# Designing a minibinder for a Nocardia helicase associated domain-containing protein

Target, a helicase associated domain-containing protein from Nocardia: MYQWESGFSRLVAYVDQHGHACVPQSYIDESGFRLGVWVLTQRRRKIKGAISDEQVERLEGLPDWTWNAKQ

Starting 78-residue binder: SNHFSPEAKQDLFEAAAQMLEDDVPEEADRKRVARQIAQEVTARLEAKGLGGKMTLADVLNSPVFDEVFDRLLARYKQ

The predicted pose of the binder on its target:
Amino acid sequence: MYQWESGFSRLVAYVDQHGHACVPQSYIDESGFRLGVWVLTQRRRKIKGAISDEQVERLEGLPDWTWNAKQ
Amino acid sequence: SNHFSPEAKQDLFEAAAQMLEDDVPEEADRKRVARQIAQEVTARLEAKGLGGKMTLADVLNSPVFDEVFDRLLARYKQ
């Protein structure tokens, strides 16, 4: 749970900088955190039913957040 | 047949560790199991000639990933 908050915090920072939550898979932030991988992992966690309702609601609150990346 | 790059293997390791977070709360254990998952998944996919040809999303959605992830998590919980 603490690890999730760190990733979400960095996603919020990305949104503050870019205006949207459409993070490219290859994106790595200034600290070396692989935010693009983190986002992809949240989508996979949703598919497997391993993501909480609270986490879903917080992600869905971000501009342009989508559960559907290109296939 | 190509191999997965070190960067692709690192991405897979980190994704596996993140997916284990709720089930394996101890970080050292989580990293150890995630490394086992990443090593076996990459080895199986490379044996099929798919190394370097699959995106991270392709790997995470593959039956190979699901099989290895579920089996190694179940073994850890034993």

All structures here are modeled, and every binding effect is a prediction drawn from them, not a measurement.

## 1. A15K/Q18K/R30S

How does A15K/Q18K/R30S affect the starting binder's affinity?

Result: Predicted affinity falls sharply, so the starting design remains the running best. In its first helix, Ala15 grazes the target's Val37 and Thr41, while Gln18 rests against Trp38 and hydrogen-bonds to Thr41. Binder Arg30, in helix 2, only brushes target Gln3. The variant cannot be placed reliably, but two lysines plausibly suit this arginine-rich surface poorly.

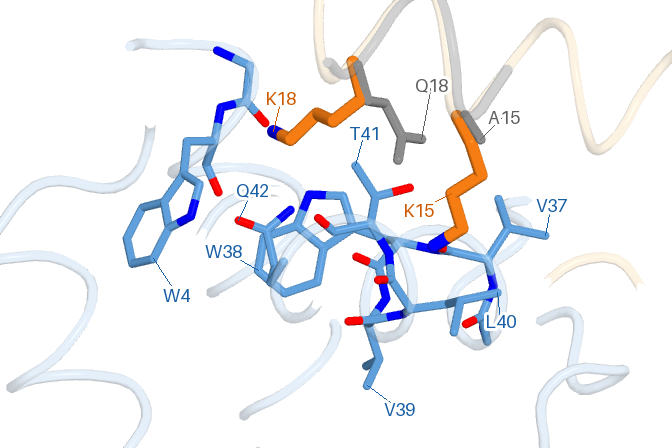
Q18K and A15K overlaid on the earlier pose near target Val37, Trp38 and Thr41, with old side chains gray, new ones orange and target residues blue. Only one of the repeated predictions is pictured each time, with dashes for its possible hydrogen bonds; only those that persist from model to model count as bonds in the text.

## 2. E14D/D22N/D66Q

True or false: E14D/D22N/D66Q and the running best bind about equally?

Result: False; the variant is predicted to bind worse. Neutralizing binder positions 22 (helix 1) and 66 (helix 4) removes salt bridges to the target's Arg45, Arg44 and Lys48. Binder Asp14 gains one with target Arg34, and the binder repositions, its Gln18 trading target Trp38 and Thr41 for Phe33 and the Arg34 backbone. The gains apparently fall short of the losses.

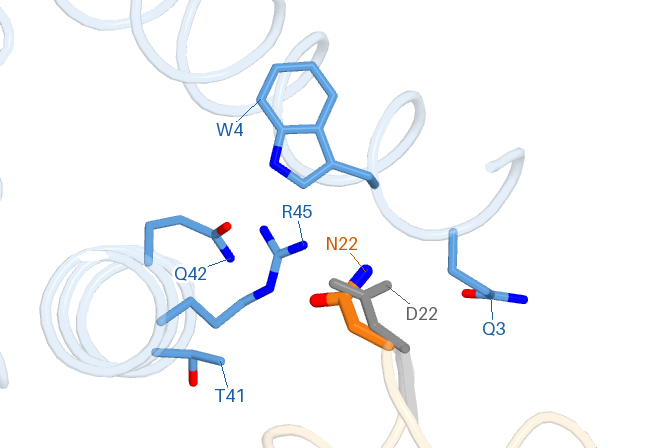
D22N near target Thr41, Gln42 and Arg45, with the old binder overlaid on the new pose.

## 3. P25E/A57E/R71T

Should P25E/A57E/R71T bind worse than the running best?

Result: No, it is predicted to bind better and becomes the running best. Binder position 57, in helix 3, touches target Leu40 as either residue, and positions 25 and 71 make no lasting contact. Binder Met19 gains contact with target Thr41. That explains little, though a more negative binder may complement the positive target surface.

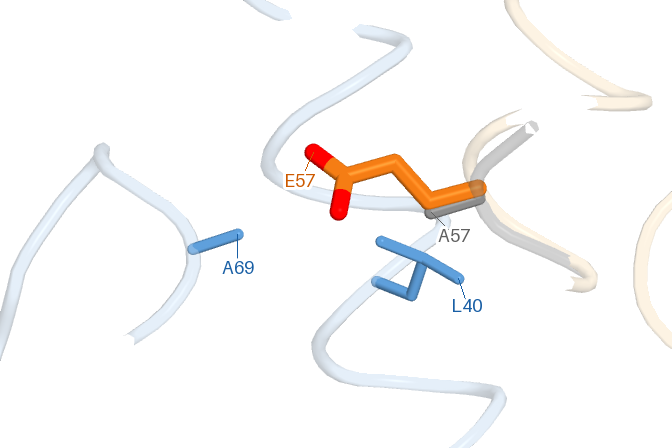
A57E beside target Leu40 and Ala69.

## 4. Q18E/D22N

Would I regret ordering Q18E/D22N?

Result: Probably; predicted binding is far worse, with no dependable placement on the target. Glutamate keeps the shape of binder Gln18 but cannot donate a hydrogen bond, which may matter beside target Thr41. Asn22 also lacks the charge that paired the binder with target Arg45. Either change could be responsible.

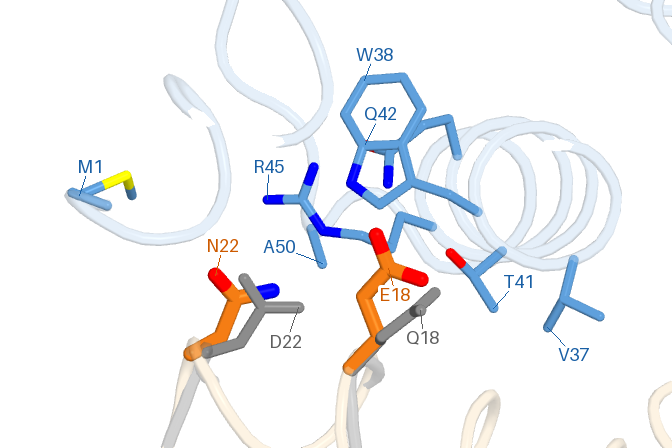
Q18E and D22N overlaid on the earlier pose near target Trp38, Thr41 and Arg45.

## 5. D11N/E57V

Does D11N/E57V lose affinity for the target?

Result: Yes, a large loss is predicted. In helix 1, binder Asp11 forms a salt bridge with target Arg34, which Asn11 reduces to a hydrogen bond. Binder Val57 keeps the contact with target Leu40 and adds Ala69. The lost charge pair is the likelier cause, though it is not isolated.

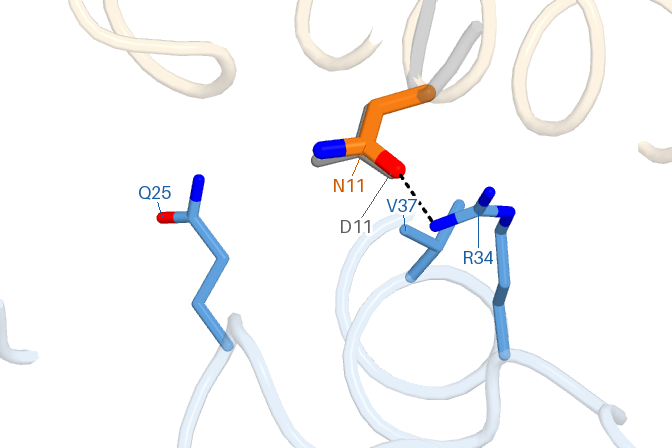
D11N near target Arg34 and Val37.

## 6. D11L/E21D/D66N

What does D11L/E21D/D66N do to binding?

Result: It greatly weakens predicted binding. Binder Leu11 lies against target Arg34 without pairing with its charge, Asp21 hardly reaches Gln3, and Asn66 turns the Arg44 salt bridge into a hydrogen bond. New contacts from binder Glu14 to target Arg34, and binder Phe69 to target Lys48, seem not to compensate.

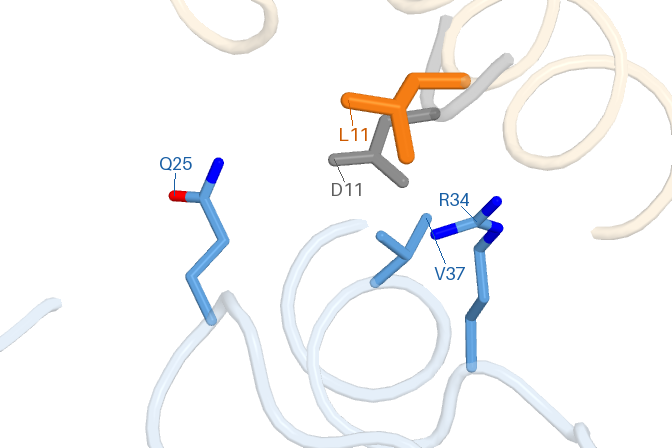
D11L near target Arg34 and Val37.

## 7. Q18S/D22K/L56Y

How does Q18S/D22K/L56Y affect affinity?

Result: Predicted affinity decreases. The binder settles differently: Ser18 leaves target Trp38 and Thr41 for Arg45, and Lys22 moves to target Gly49 and Ala50. Binder Glu21 takes over the salt bridge to target Arg45, and Tyr56, in helix 3, hydrogen-bonds to target Thr41. Repulsion between the new lysine and that arginine may encourage the move.

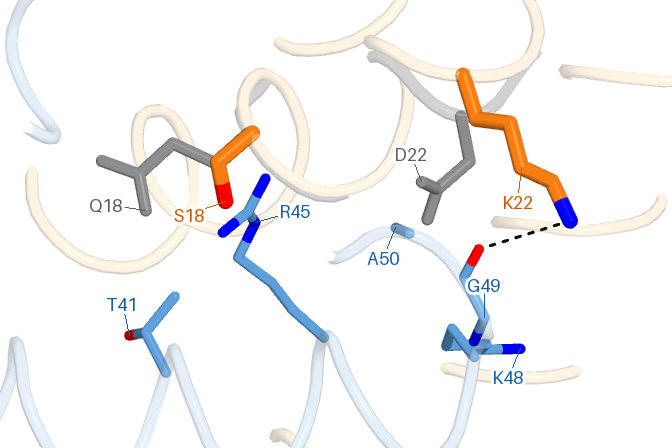
Q18S and D22K near target Arg45, Gly49 and Ala50, with the old binder overlaid on the new pose.

## 8. E57K/N61E

True or false: E57K/N61E and the running best bind about equally?

Result: True, they are predicted to be about equal, and the running best stays. Binder Lys57 touches target Leu40 as glutamate did. Binder Glu61 only skims target Arg44, losing the asparagine's hydrogen bond, and binder Met19 leaves target Thr41. These helix 3 positions seem tolerant, unless the two changes offset each other.

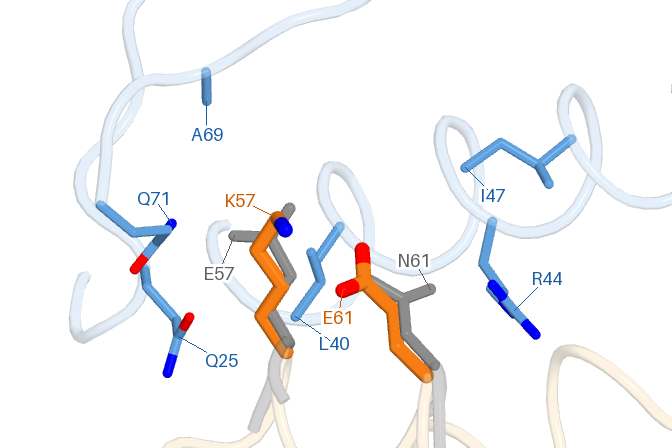
E57K and N61E near target Leu40 and Arg44.

## 9. A15T/Q18I/L56N

Should A15T/Q18I/L56N bind worse than the running best?

Result: Yes, far worse in the prediction, which finds no convincing complex. Branched side chains at binder positions 15 and 18 may crowd the target's helix, and isoleucine cannot hydrogen-bond to its Thr41. Asn56 also puts a polar group where binder Leu56 covered the target's nonpolar Val37 and Leu40.

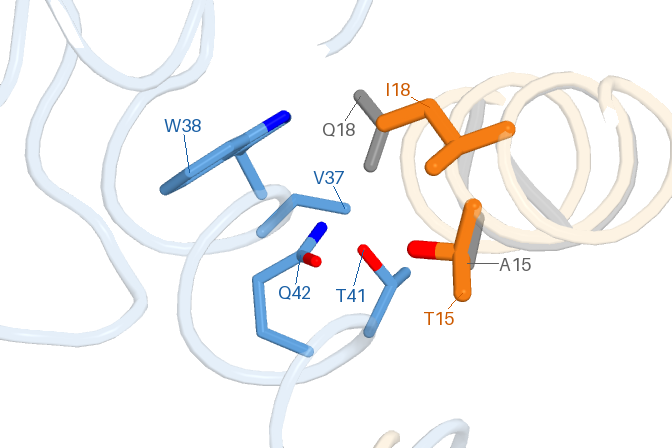
Q18I and A15T overlaid on the earlier pose near target Val37, Trp38 and Thr41.

## 10. R44K/K53R/N61M

Would I regret ordering R44K/K53R/N61M?

Result: Probably; predicted binding gets worse. The binder's own positions 44 and 53 have no stable contact with the target. Binder Met61 swaps a hydrogen bond to target Arg44 for packing against it and Ile47, and binder Phe65 also meets that arginine. Losing the bond is an incomplete explanation, since variant 8 tolerates it.

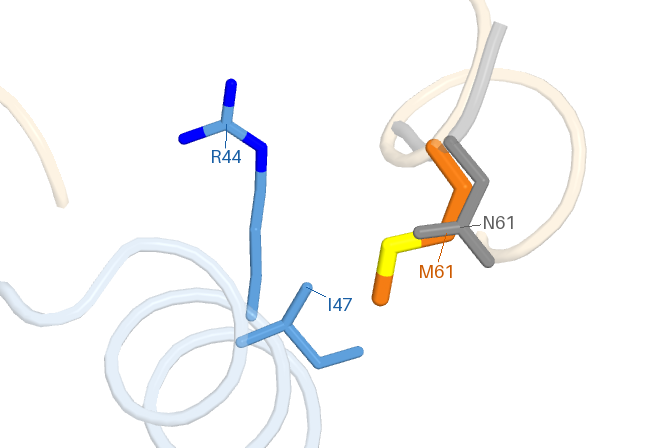
N61M beside target Arg44 and Ile47.

## 11. Q10H/A15L/E21Y

Does Q10H/A15L/E21Y lose affinity for the target?

Result: Yes, predicted affinity drops steeply, and the binder's placement becomes uncertain. All three changes lie in helix 1, where Gln10 touched target Arg34, Ala15 sat near target Val37 and Thr41, and Glu21 met target Gln3. Added bulk may keep this helix from seating.

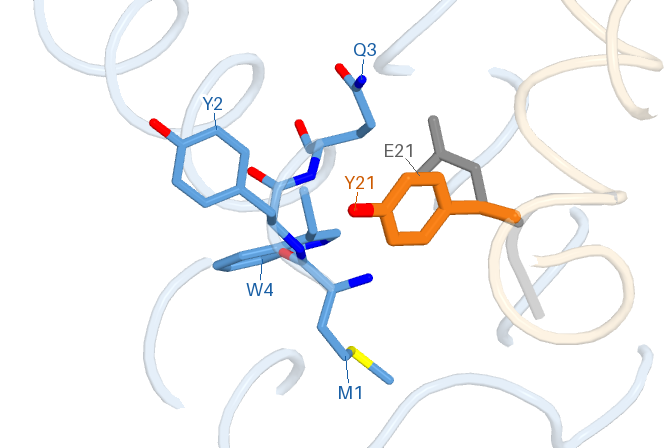
E21Y overlaid on the earlier pose near target Met1, Tyr2, Gln3 and Trp4.

## 12. Q18S/D70Q

What does Q18S/D70Q do to binding?

Result: Predicted binding weakens greatly, with no trustworthy pose. Serine is probably too short to reproduce binder Gln18's contacts with target Trp38 and Thr41. Binder Asp70 only grazed target Lys48, but removing its charge could also contribute.

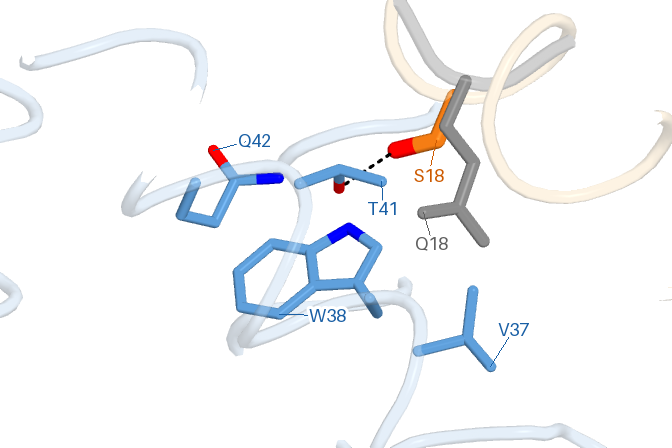
Q18S near target Val37, Trp38, Thr41 and Gln42.

## 13. D22Q/K53R/D66Q

How does D22Q/K53R/D66Q affect affinity?

Result: Predicted affinity increases, making this the running best. Two salt bridges give way to packing: binder Gln22 lies against target Thr41 and Arg45, and Gln66 against target Arg44. Binder Arg53 makes no lasting contact. As the binder repositions, its Glu14 forms a salt bridge with target Arg34, and its Gln18 leaves Trp38 to meet Phe33 and hydrogen-bond to the Arg34 backbone.

Variant 2 shares D66Q and a similar rearrangement, yet fares worse. Glutamine's longer reach at position 22 may matter, but other differences prevent a firm conclusion.

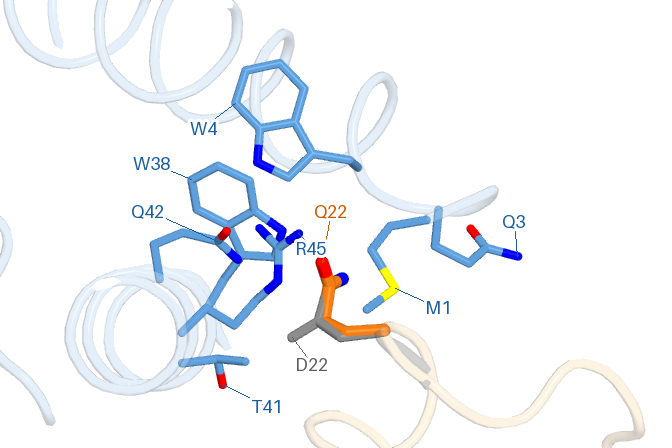
D22Q near target Thr41 and Arg45, with the old binder overlaid on the new pose.

## 14. M19F/L60F

True or false: M19F/L60F and the running best bind about equally?

Result: False; the variant is predicted to bind far worse and has no clear placement. Binder Met19 nestles against target Val37 and Arg44, while Leu60 covers target Leu40 and hydrogen-bonds through its backbone to Arg44. Phenylalanines keep the nonpolar character, but their rigid rings may not fit.

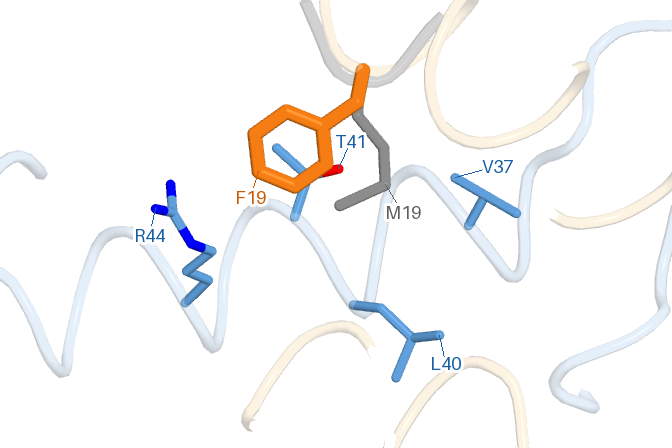
M19F near target Val37, Leu40, Thr41 and Arg44.

## 15. A15T/E25D

Should A15T/E25D bind worse than the running best?

Result: Yes, much worse, as modeled. Binder Thr15 presses against target Val37, which alanine only brushed, and binder Gln66 loses target Arg44. Position 25, in a binder loop, stays out of steady contact. Every variant enlarging Ala15 fares badly, suggesting tight space, though none changes it alone.

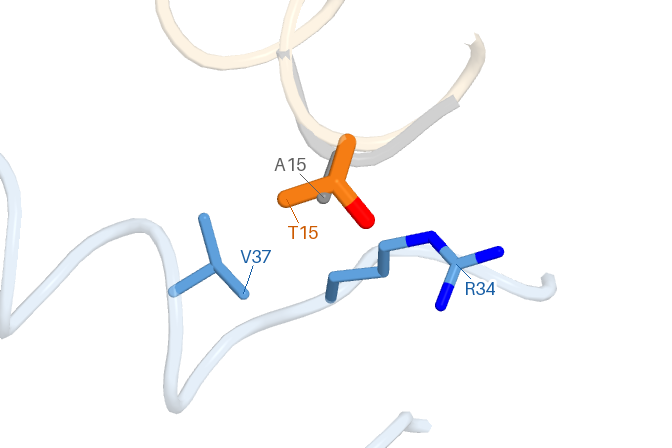
A15T beside target Arg34 and Val37.

## 16. D11E/R75A

Would I regret ordering D11E/R75A?

Result: Probably; binding is predicted to decline. Binder Glu11 keeps the negative charge but loses the salt bridge to target Arg34, hardly reaching it. Binder position 75 has no regular contact either way. Side-chain length therefore seems to matter at position 11, as well as charge.

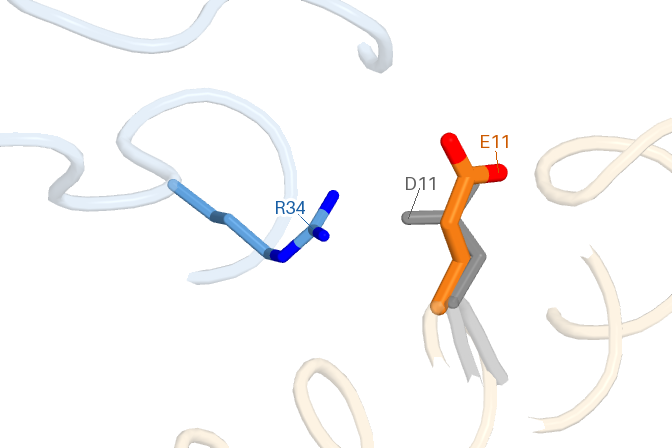
D11E beside target Arg34.

## 17. E26D/E57A

Does E26D/E57A lose affinity for the target?

Result: No, it gains predicted affinity and becomes the running best. Binder Ala57, the starting residue restored, touches target Gln25 as glutamate did. Loop position 26 has no lasting contact, and binder Gln22 loses target Thr41. The contacts do not explain the gain.

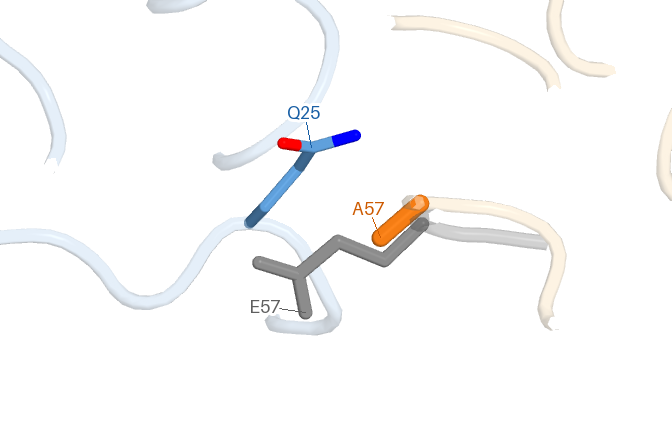
E57A beside target Gln25.

## 18. D11E/Q22E

What does D11E/Q22E do to binding?

Result: Predicted binding holds steady, and the running best stays. Binder Glu11 again loses the salt bridge to target Arg34, while Glu22 gains one to Arg45 and hydrogen-bonds to Trp38 and Gln42. Binder Leu60 gains a backbone hydrogen bond to target Arg44 as binder Asp70 loses its salt bridge there. Gains and losses may cancel.

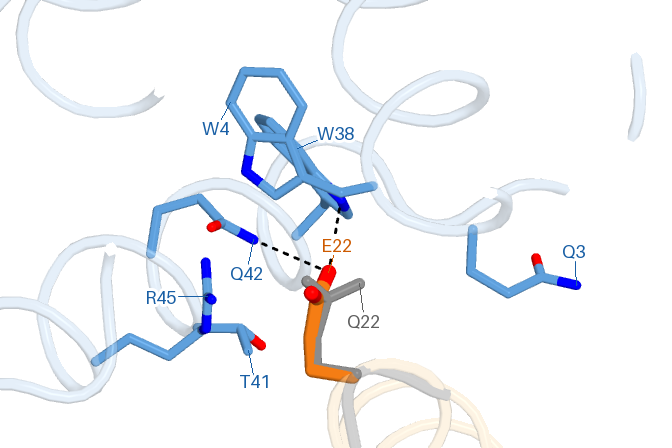
Q22E near target Trp38, Gln42 and Arg45.

## What this target wants from a binder

The overall best is variant 17: SNHFSPEAKQDLFEAAAQMLEQDVEDEADRKRVARQIAQEVTARLEAKGLGGRMTLADVLNSPVFQEVFDTLLARYKQ

It carries D22Q/P25E/E26D/K53R/D66Q/R71T relative to the start and is predicted to bind far better, with a confidently modeled interface.

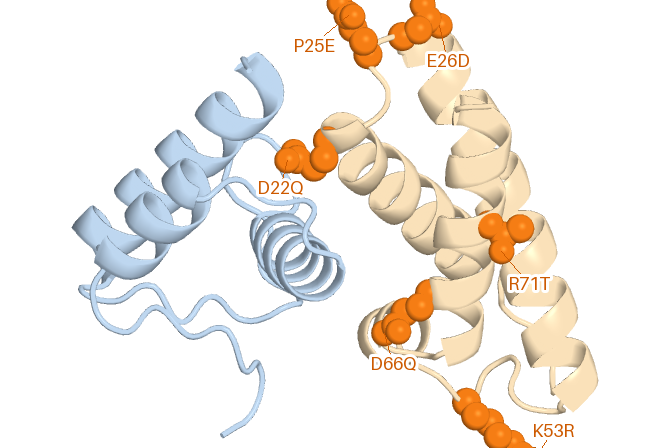
The final complex, with the target pale blue, the binder pale orange and side chains that differ from the start as orange spheres.

The predictions favor a binder whose first helix carries much of the interface. Asp11 and Glu14 pair with target Arg34, with aspartate preferred at 11. A small Ala15 fits against target Val37, and Gln18 meets target Phe33 while hydrogen-bonding to the Arg34 backbone. Flexible Met19 lies against target Val37 and Arg44, and Glu21 touches target Gln3. A long polar residue at 22, glutamine or possibly glutamate, suits target Arg45.

From helix 3, binder Leu60 covers target Leu40, while Ala57 and Asn61 meet target Gln25. From helix 4, Gln66 rests against target Arg44, and Asp70 forms salt bridges with target Arg44 and Lys48.

The predictions disfavor neutralizing binder Asp11, enlarging Ala15, replacing Gln18, putting asparagine or lysine at 22, and installing phenylalanines at 19 and 60 together. Because every variant combines changes, each single-position preference remains an inference.